# Shaping a nanobody to the helix and strands of an OmpA-like protein

An arginine projecting from a helix is the most distinctive residue of this site, a long, charged side chain beside a patch of valine, leucine and isoleucine. It belongs to the target, a bacterial OmpA-like peptidoglycan-associated outer membrane protein. The binder was a nanobody of 123 residues. Every structure and binding outcome described here was computed, and none was measured.

Target sequence: MEAAQARTTQPLTRIEVNGHTDTSGPARYNQGLSERRAAAVAAELVRLGVPRHEIVTRGLGQTQPMVPTPDNTREPQNRRVEIVLR

Starting nanobody: QVQLQESGGGLVQAGDSLRLSCAASGRTFSKSLMGWFRQAPGKEREFVAASGNGTAYADSVKGRFTISRNNAKNTVYLQMNSLKPEDTAVYYCVALNLFNDDDPDPGAPITYWGQGTQVTVSS

Structure prediction before any mutation:
Amino acid sequence: MEAAQARTTQPLTRIEVNGHTDTSGPARYNQGLSERRAAAVAAELVRLGVPRHEIVTRGLGQTQPMVPTPDNTREPQNRRVEIVLR
Amino acid sequence: QVQLQESGGGLVQAGDSLRLSCAASGRTFSKSLMGWFRQAPGKEREFVAASGNGTAYADSVKGRFTISRNNAKNTVYLQMNSLKPEDTAVYYCVALNLFNDDDPDPGAPITYWGQGTQVTVSS
Repeated sequence: MEAAQARTTQPLTRIEVNGHTDTSGPARYNQGLSERRAAAVAAELVRLGVPRHEIVTRGLGQTQPMVPTPDNTREPQNRRVEIVLR
Repeated sequence: QVQLQESGGGLVQAGDSLRLSCAASGRTFSKSLMGWFRQAPGKEREFVAASGNGTAYADSVKGRFTISRNNAKNTVYLQMNSLKPEDTAVYYCVALNLFNDDDPDPGAPITYWGQGTQVTVSS
């Protein structure tokens, strides 16, 4: 929405949507889950009026925890989606 | 269940300031994207400002409006300075819940809307 005035003269990506998991479960599965989380949030932003081309989604799986944990550890704080406004 | 309660609207003169508040009740929204939309009579609803990791503003309000938040109170504020008649609208608080989920196929995030608060700027 705010990016509508900047869409042709600014960087095309103004909003980053980053999906994350904890370390419980296989890493490949967690990669897919993080991608699906990010995609769901991006879809809602589009429904609210954010131009699709201004959103970048990333699934980061378990690779960037907010709270460090051993492998195979459930940690609710690491199960998250992060939205960065640039 | 989350409820958003706006306050601070009213009737003012061009050039005046107002501060809108939006309190979220229910669950903590420290990780939520919160913001404001407005709708003038006969016009489409438009984005005004958002606060999350960073801030964003509509071009029509940059330099005049400032969004801020108090995460401990689950409250977002919109300081509106140098108000113009064109700012007349119902202002809606919005929160996008980015809640983590253990579900293998997480559902869509939930968007919450307040009931709106009227801002009227006379010339």

Residues are numbered sequentially along each chain, without an antibody numbering scheme. The arginine is target Arg37, and its helical neighbours include Ala40, Val41, Glu44 and Leu48. Target Val81, Ile83 and Leu85 lie in a strand, and Arg14 and Arg79 in loops.

In the starting model, the binder's CDR3 loop lay across the helical surface and reached Ile83 and Arg79, while CDR1 and CDR2 met the strand around Leu85. Each mutant was made from the best design so far and compared with it.

## The rim of the site and the strand

With Y57R present in CDR2, the binder's predicted hold on the target stayed about the same. Tyr57 had made no steady contact. Arg57 formed a backbone hydrogen bond to target Arg14, and binder Asp59 gained a salt bridge to the same residue. Placing one arginine near another may have offset these gains. The replacement was not kept.

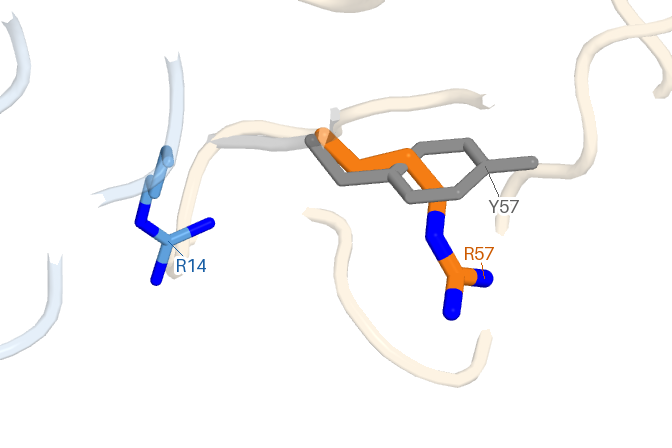
Y57R beside target Arg14, with the old binder laid onto the new pose; in all close-ups the old side chain is gray, the new one orange and the target's residues blue. Throughout, dashed lines are the polar contacts of just the one model drawn; the text follows the consensus of the predictions, so the two can differ.

Predicted binding after L98G was weaker. Leu98 in CDR3 had packed against target Val41 and Ile83, spanning helix and strand, and the glycine mutant could not be placed with confidence. Removing the side chain probably left a hydrophobic surface uncovered and made the loop more mobile. Leu98 stayed.

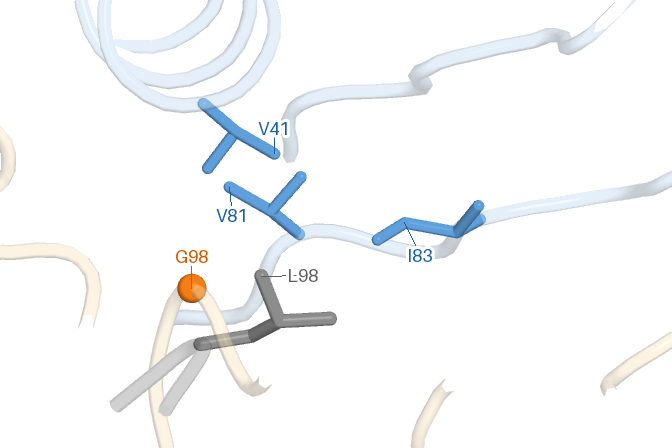
L98G with target Val41, Val81 and Ile83.

Engineered together into CDR2, N53D and A56P greatly loosened modelled binding. Asn53 had hydrogen-bonded to target Glu82, rested on Val84 and paired its backbone with that of Leu85, while Ala56 packed on Leu85. No reliable pose emerged for the mutant. Aspartate could repel Glu82 and proline could distort the loop, but their effects could not be separated. Both were discarded.

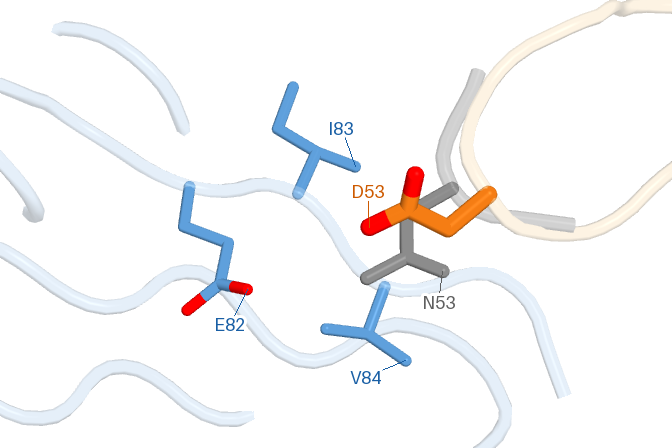
N53D near target Glu82, Ile83 and Val84, with the mutant laid onto the earlier design's pose.

When introduced into the same loop, G54E severely impaired predicted binding. Gly54 had only grazed target Leu85, yet with glutamate there the complex had no dependable arrangement. Glycine fits cramped spaces and adopts backbone angles that other residues resist, so it may have mattered more for loop shape than for contact. It was retained.

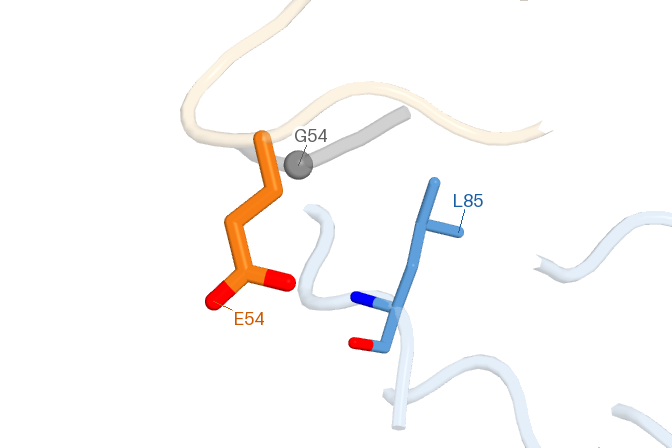
G54E beside target Leu85.

## CDR3 along the helix and its neighbours

The paired CDR3 replacements D102E and P106W left computed affinity essentially unchanged. Binder Asp102 had formed a salt bridge with target Arg79, whereas the longer Glu102 found no steady partner. Pro106 had packed on target Leu33 and Arg37, and Trp106 kept only the Arg37 contact. Binder Asn53 also lost its hydrogen bond to target Glu82. These losses do not explain the even result, and neither replacement was adopted.

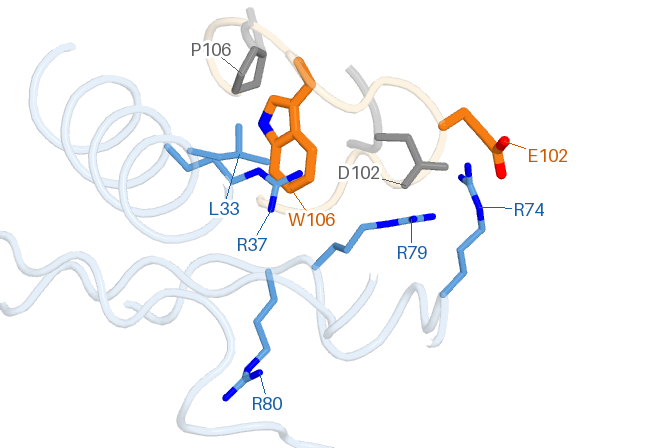
P106W and D102E with target Leu33, Arg37, Arg74, Arg79 and Arg80.

With G52I in CDR2 and A108I in CDR3, the binder's modelled grip loosened. Gly52 had lain lightly against target Leu85, and Ala108 against Ala40. The mutant's position on the target was uncertain. Isoleucine branches close to the backbone and may have crowded either spot, though the pair could not show which. Both replacements were dropped.

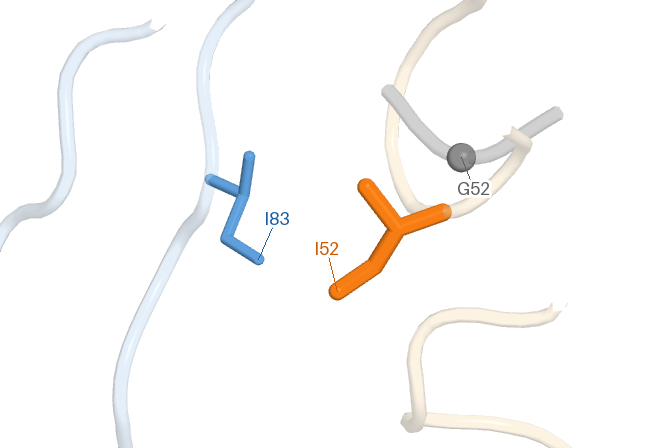
G52I beside target Ile83.

Predicted binding after N100H was about the same. Asn100 in CDR3 had lacked a stable contact, but His100 packed on target Arg37 and Arg80 and made a backbone-to-backbone hydrogen bond with Arg79. Binder Leu98 gained a similar bond with target Val81, and binder Phe99 reached target Gln77, while binder Pro109 left target Ala40. A richer set of contacts brought no clear advantage, so Asn100 remained.

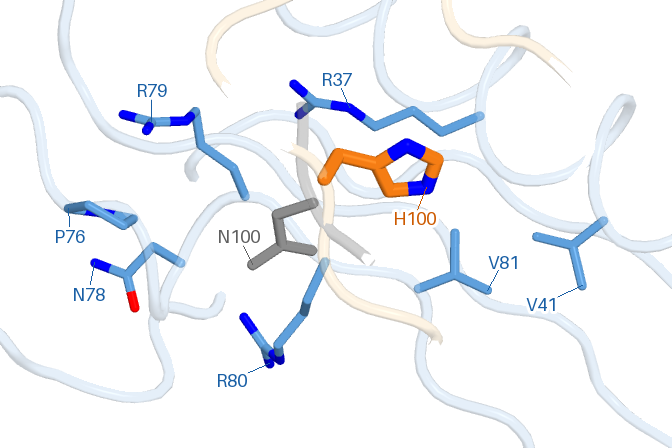
N100H with target Arg37, Val41, Pro76, Asn78, Arg79, Arg80 and Val81.

Built together into CDR3, L98P and G107D tightened computed binding. Pro98 kept the leucine's contacts with target Val41 and Ile83 and added Val81. Gly107 had brushed target Ala40, and Asp107 lay loosely near Leu33, Arg36, Arg37 and Ala40. In the binder's framework, Phe37 now packed on target Val50, and Arg45 rested on target Leu48 and hydrogen-bonded to its backbone. Binder Asn53 lost its bond to target Glu82.

Proline may have stiffened the loop while still covering the hydrophobic patch, and aspartate may have suited the nearby arginines. Neither could be credited alone. The double mutant became the best design so far.

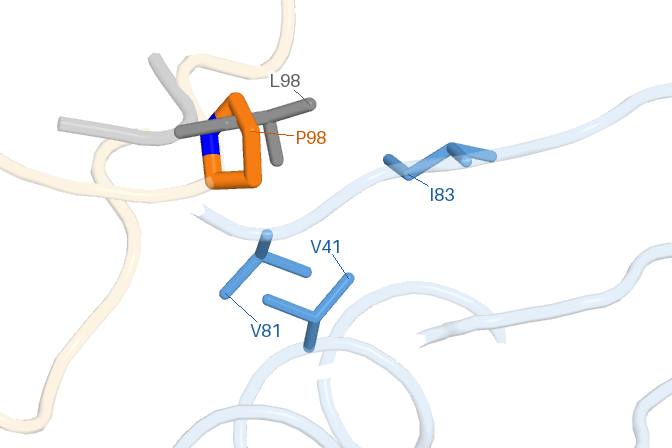
L98P with target Val41, Val81 and Ile83.

## CDR1 and CDR2 around target Leu85

When introduced into this design, G54A sharply impaired predicted binding. The glycine's faint contact with target Leu85 gave way to a model with no trustworthy pose. Alanine adds only a methyl group, so the earlier result with glutamate was unlikely to be a matter of charge alone. A need for glycine's backbone freedom would fit both. Gly54 stayed.

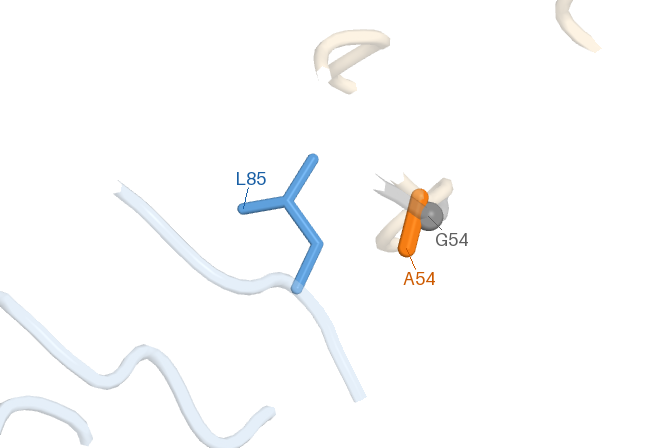
G54A beside target Leu85, with the mutant laid onto the earlier design's pose.

G52L kept modelled affinity about level. Where Gly52 had scarcely reached target Leu85, Leu52 packed on both Ile83 and Leu85. However, binder Leu33 lost its contact with Leu85, and binder Asn53 lost its packing on target Val84 and its backbone pairing with Leu85. The leucine seemed to trade existing contacts for its own, and it was not carried forward.

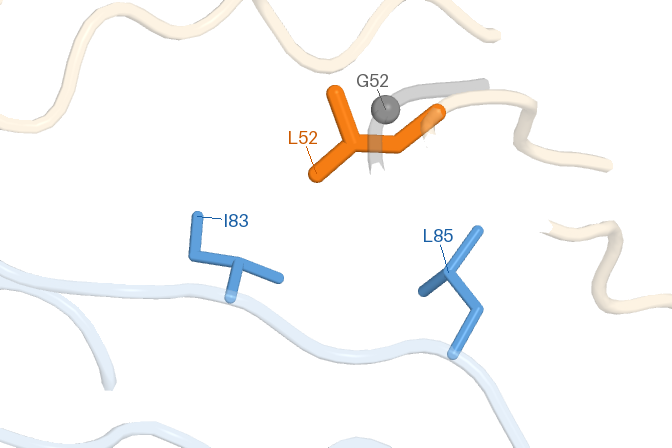
G52L with target Ile83 and Leu85.

With L33D present in CDR1, the binder's predicted hold became far looser. Binder Leu33 had packed on target Ile83 and Leu85, and the aspartate mutant could not be positioned reliably. A carboxylate pressed against these side chains would give up water without finding a polar partner, which probably accounted for the loss. The leucine was kept.

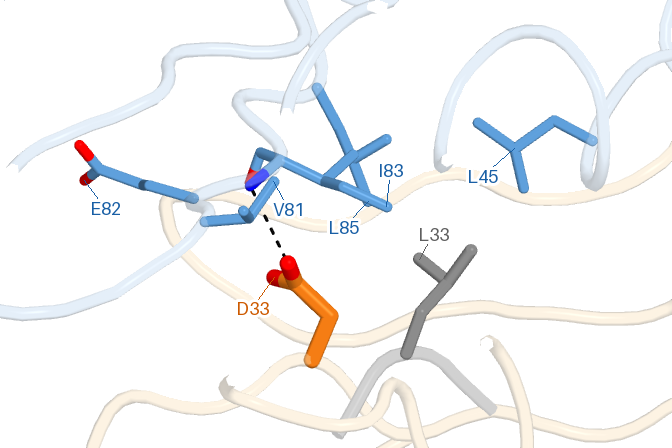
L33D with target Leu45, Val81, Glu82, Ile83 and Leu85.

Computed binding after G54S was weaker. Ser54 made a hydrogen bond to the backbone of target Leu85, which the glycine had only skimmed, but the binder shifted on the target. Its framework residues Phe37 and Phe47 came away from target Val50, and Arg45 stopped packing on target Leu48. The local bond apparently came at the expense of the wider fit, and the replacement was rejected.

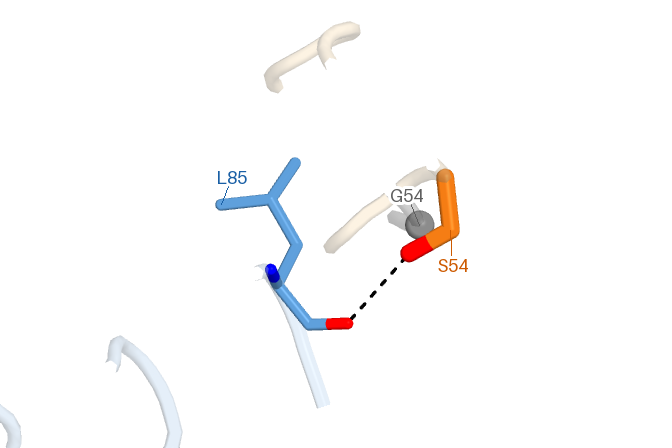
G54S beside target Leu85.

Engineered into the best design so far, G52N tightened predicted binding. In place of the glycine's slight contact, Asn52 packed on target Leu85 and hydrogen-bonded to the backbone of Ile83. Binder Asp107 also gained a salt bridge with target Arg37, although binder Asn53 lost its contact with target Val84 and its backbone pairing with Leu85.

The edge of a strand exposes backbone groups that an amide can satisfy. Leucine at this position had offered packing alone and displaced the same Asn53 contacts, so the hydrogen bond plausibly made the difference. This mutant became the best design so far.

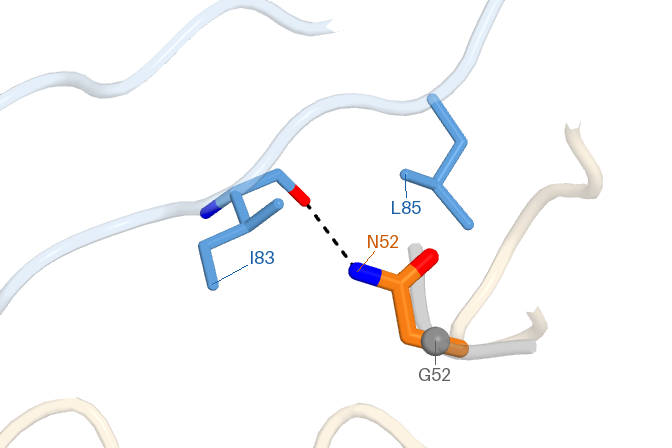
G52N with target Ile83 and Leu85.

When introduced beside the new asparagine, G54T impaired modelled binding. Like serine, Thr54 turned the glycine's marginal contact into a hydrogen bond with the backbone of target Leu85. Meanwhile, binder Phe47 lost its backbone pairing with target Gly49. The hydroxyl residues fared less badly than alanine or glutamate, perhaps because their bond repaid part of the cost of losing glycine. Gly54 was again retained.

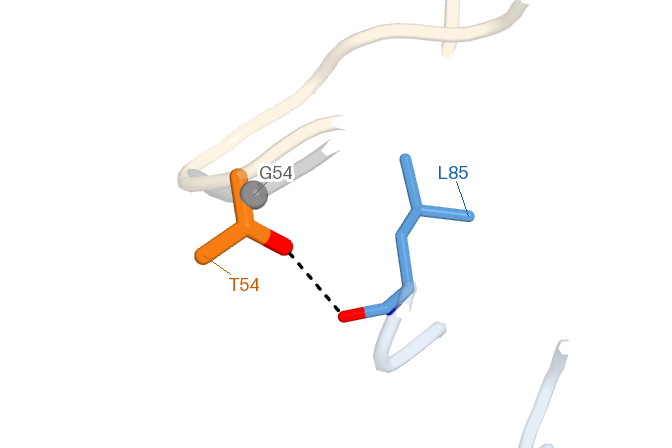
G54T beside target Leu85.

A56Y lowered predicted affinity greatly. The small CDR2 residue Ala56 had packed on target Leu85, and the tyrosine mutant yielded no credible pose. The ring probably did not fit where a methyl group had sat. Ala56 stayed.

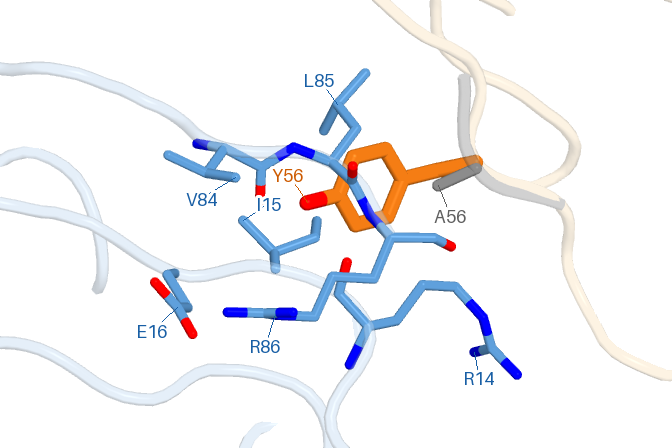
A56Y with target Arg14, Ile15, Glu16, Val84, Leu85 and Arg86, with the mutant laid onto the earlier design's pose.

## The hydrophobic surface between helix and strand

With N52L in CDR2 and L96F in CDR3, the binder's computed hold loosened markedly. Leu52 packed on target Ile83 and Leu85 but lacked the asparagine's hydrogen bond, and binder Leu33 again lost contact with Leu85. Leu96 had rested on target Glu44 and Leu45, and Phe96 added Val41, Leu48 and Ile83.

The earlier mutants at position 52 suggested that giving up asparagine explained some of the decline. The larger ring may also have crowded the interface despite touching more of it, but it was never tested alone. Neither replacement was kept.

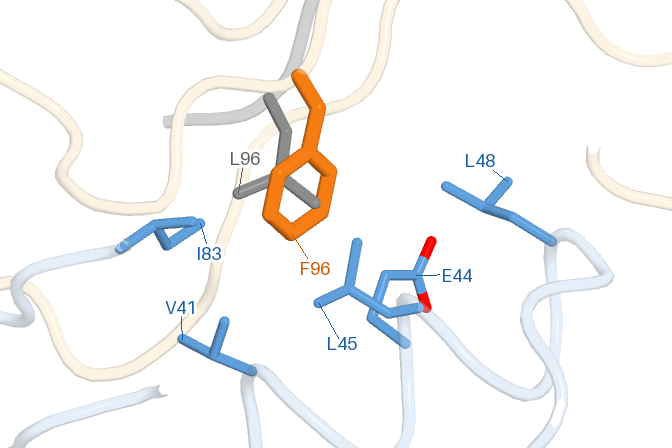
L96F with target Val41, Glu44, Leu45, Leu48 and Ile83.

Predicted binding after the CDR3 replacements L96I and F99I was about the same. Ile96 packed on target Leu48 instead of Glu44 and Leu45, while binder Val94 lost its own contact with Leu48. Phe99 had lain against target Arg37 and Arg79, and Ile99 met Arg37, Arg80 and Val81. Both positions stayed hydrophobic, and the contacts seemed to be redistributed without net benefit. The best design so far was unchanged.

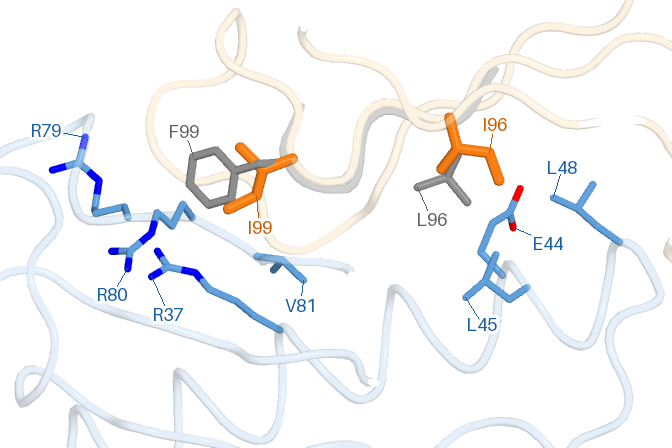
F99I and L96I with target Arg37, Glu44, Leu45, Leu48, Arg79, Arg80 and Val81.

Placed in CDR3, P98K greatly loosened modelled binding. Pro98 had packed on target Val81 in this design, whereas Lys98 found no lasting contact. Binder Leu96 moved from target Glu44 to Ile83, binder Phe99 moved from target Arg79 to Val41, and binder Ile110 reached Glu44. Binder Phe47 also lost its backbone pairing with target Gly49. A flexible, positive side chain was probably ill suited to a hydrophobic patch bordered by arginines. Pro98 was retained.

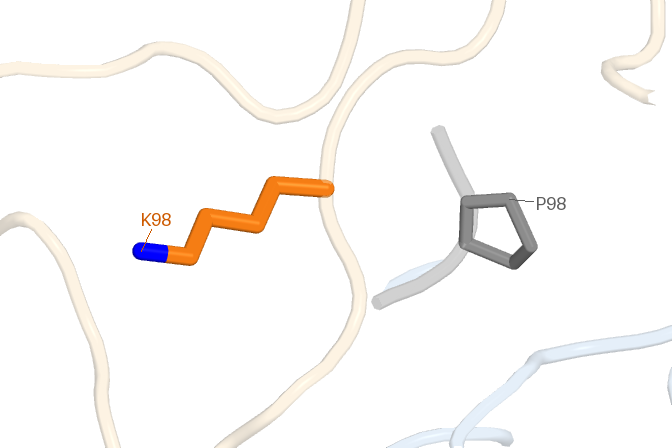
P98K, with the old binder laid onto the new pose and no target residue close enough to be drawn.

When introduced into the same loop, F99P greatly improved predicted binding. Phe99 had packed on target Arg37 and Arg79. Pro99 kept Arg37 and added Val41 and Val81, while binder Pro98 gave up its contact with Val81. Binder Asp101 now formed salt bridges with both arginines and also packed against Arg79.

Consecutive prolines strongly restrict a backbone. They may have held the loop in a shape that covered the valines, while removal of the phenyl ring let the aspartate reach the arginines. The replacement was kept.

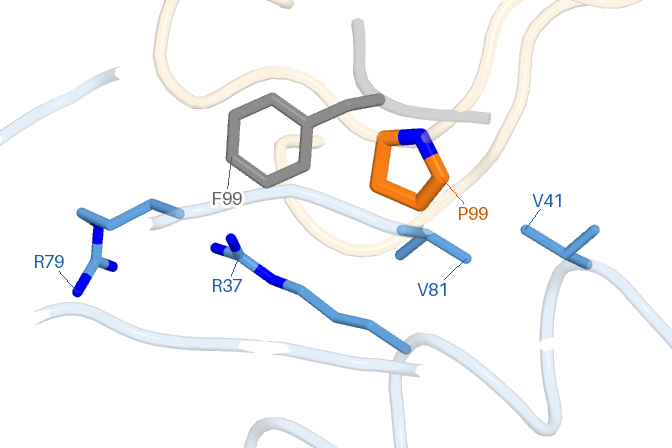
F99P with target Arg37, Val41, Arg79 and Val81.

## What the target wants from a binder

The best design overall carried G52N, L98P, F99P and G107D. Its predicted binding was far stronger than that of the starting nanobody, and its interface was modelled with confidence.

Final nanobody: QVQLQESGGGLVQAGDSLRLSCAASGRTFSKSLMGWFRQAPGKEREFVAASNNGTAYADSVKGRFTISRNNAKNTVYLQMNSLKPEDTAVYYCVALNPPNDDDPDPDAPITYWGQGTQVTVSS

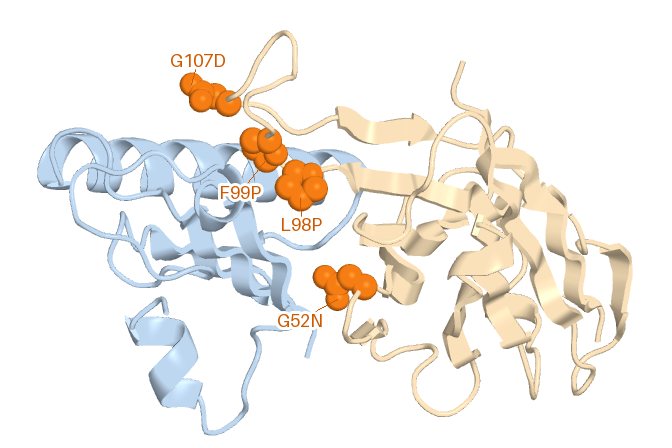
The whole final complex, with the target pale blue, the binder pale orange and the side chains that differ from the start shown as orange spheres.

The predictions favored compact, nonpolar residues in CDR3 over the surface between helix and strand, with acidic residues beside them. Binder Pro99 covered target Val41 and Val81, and Pro98 probably helped shape the loop. Binder Asp101 paired with target Arg37 and Arg79, and Asp107 with Arg36 and Arg37. Further along the helix, binder Leu96 and Pro109 supplied packing, and Thr111 hydrogen-bonded to target Glu44.

At the strand, the models favored hydrophobic Leu33 on the binder against target Ile83 and Leu85, an amide at position 52 to bond with the backbone, glycine at 54 and a small side chain at 56. Binder framework residues Phe37, Arg45, Phe47 and Trp113 enclosed the target's stretch from Arg47 to Val50, and binder Asp59 paired with target Arg14, although these positions were never varied.

The predictions argued against charge at binder positions 33 and 98, glycine at 98, a large ring at 56 and every replacement tried for Gly54. Extra contacts alone did not ensure stronger predicted binding, and often came with the loss of others elsewhere in the interface.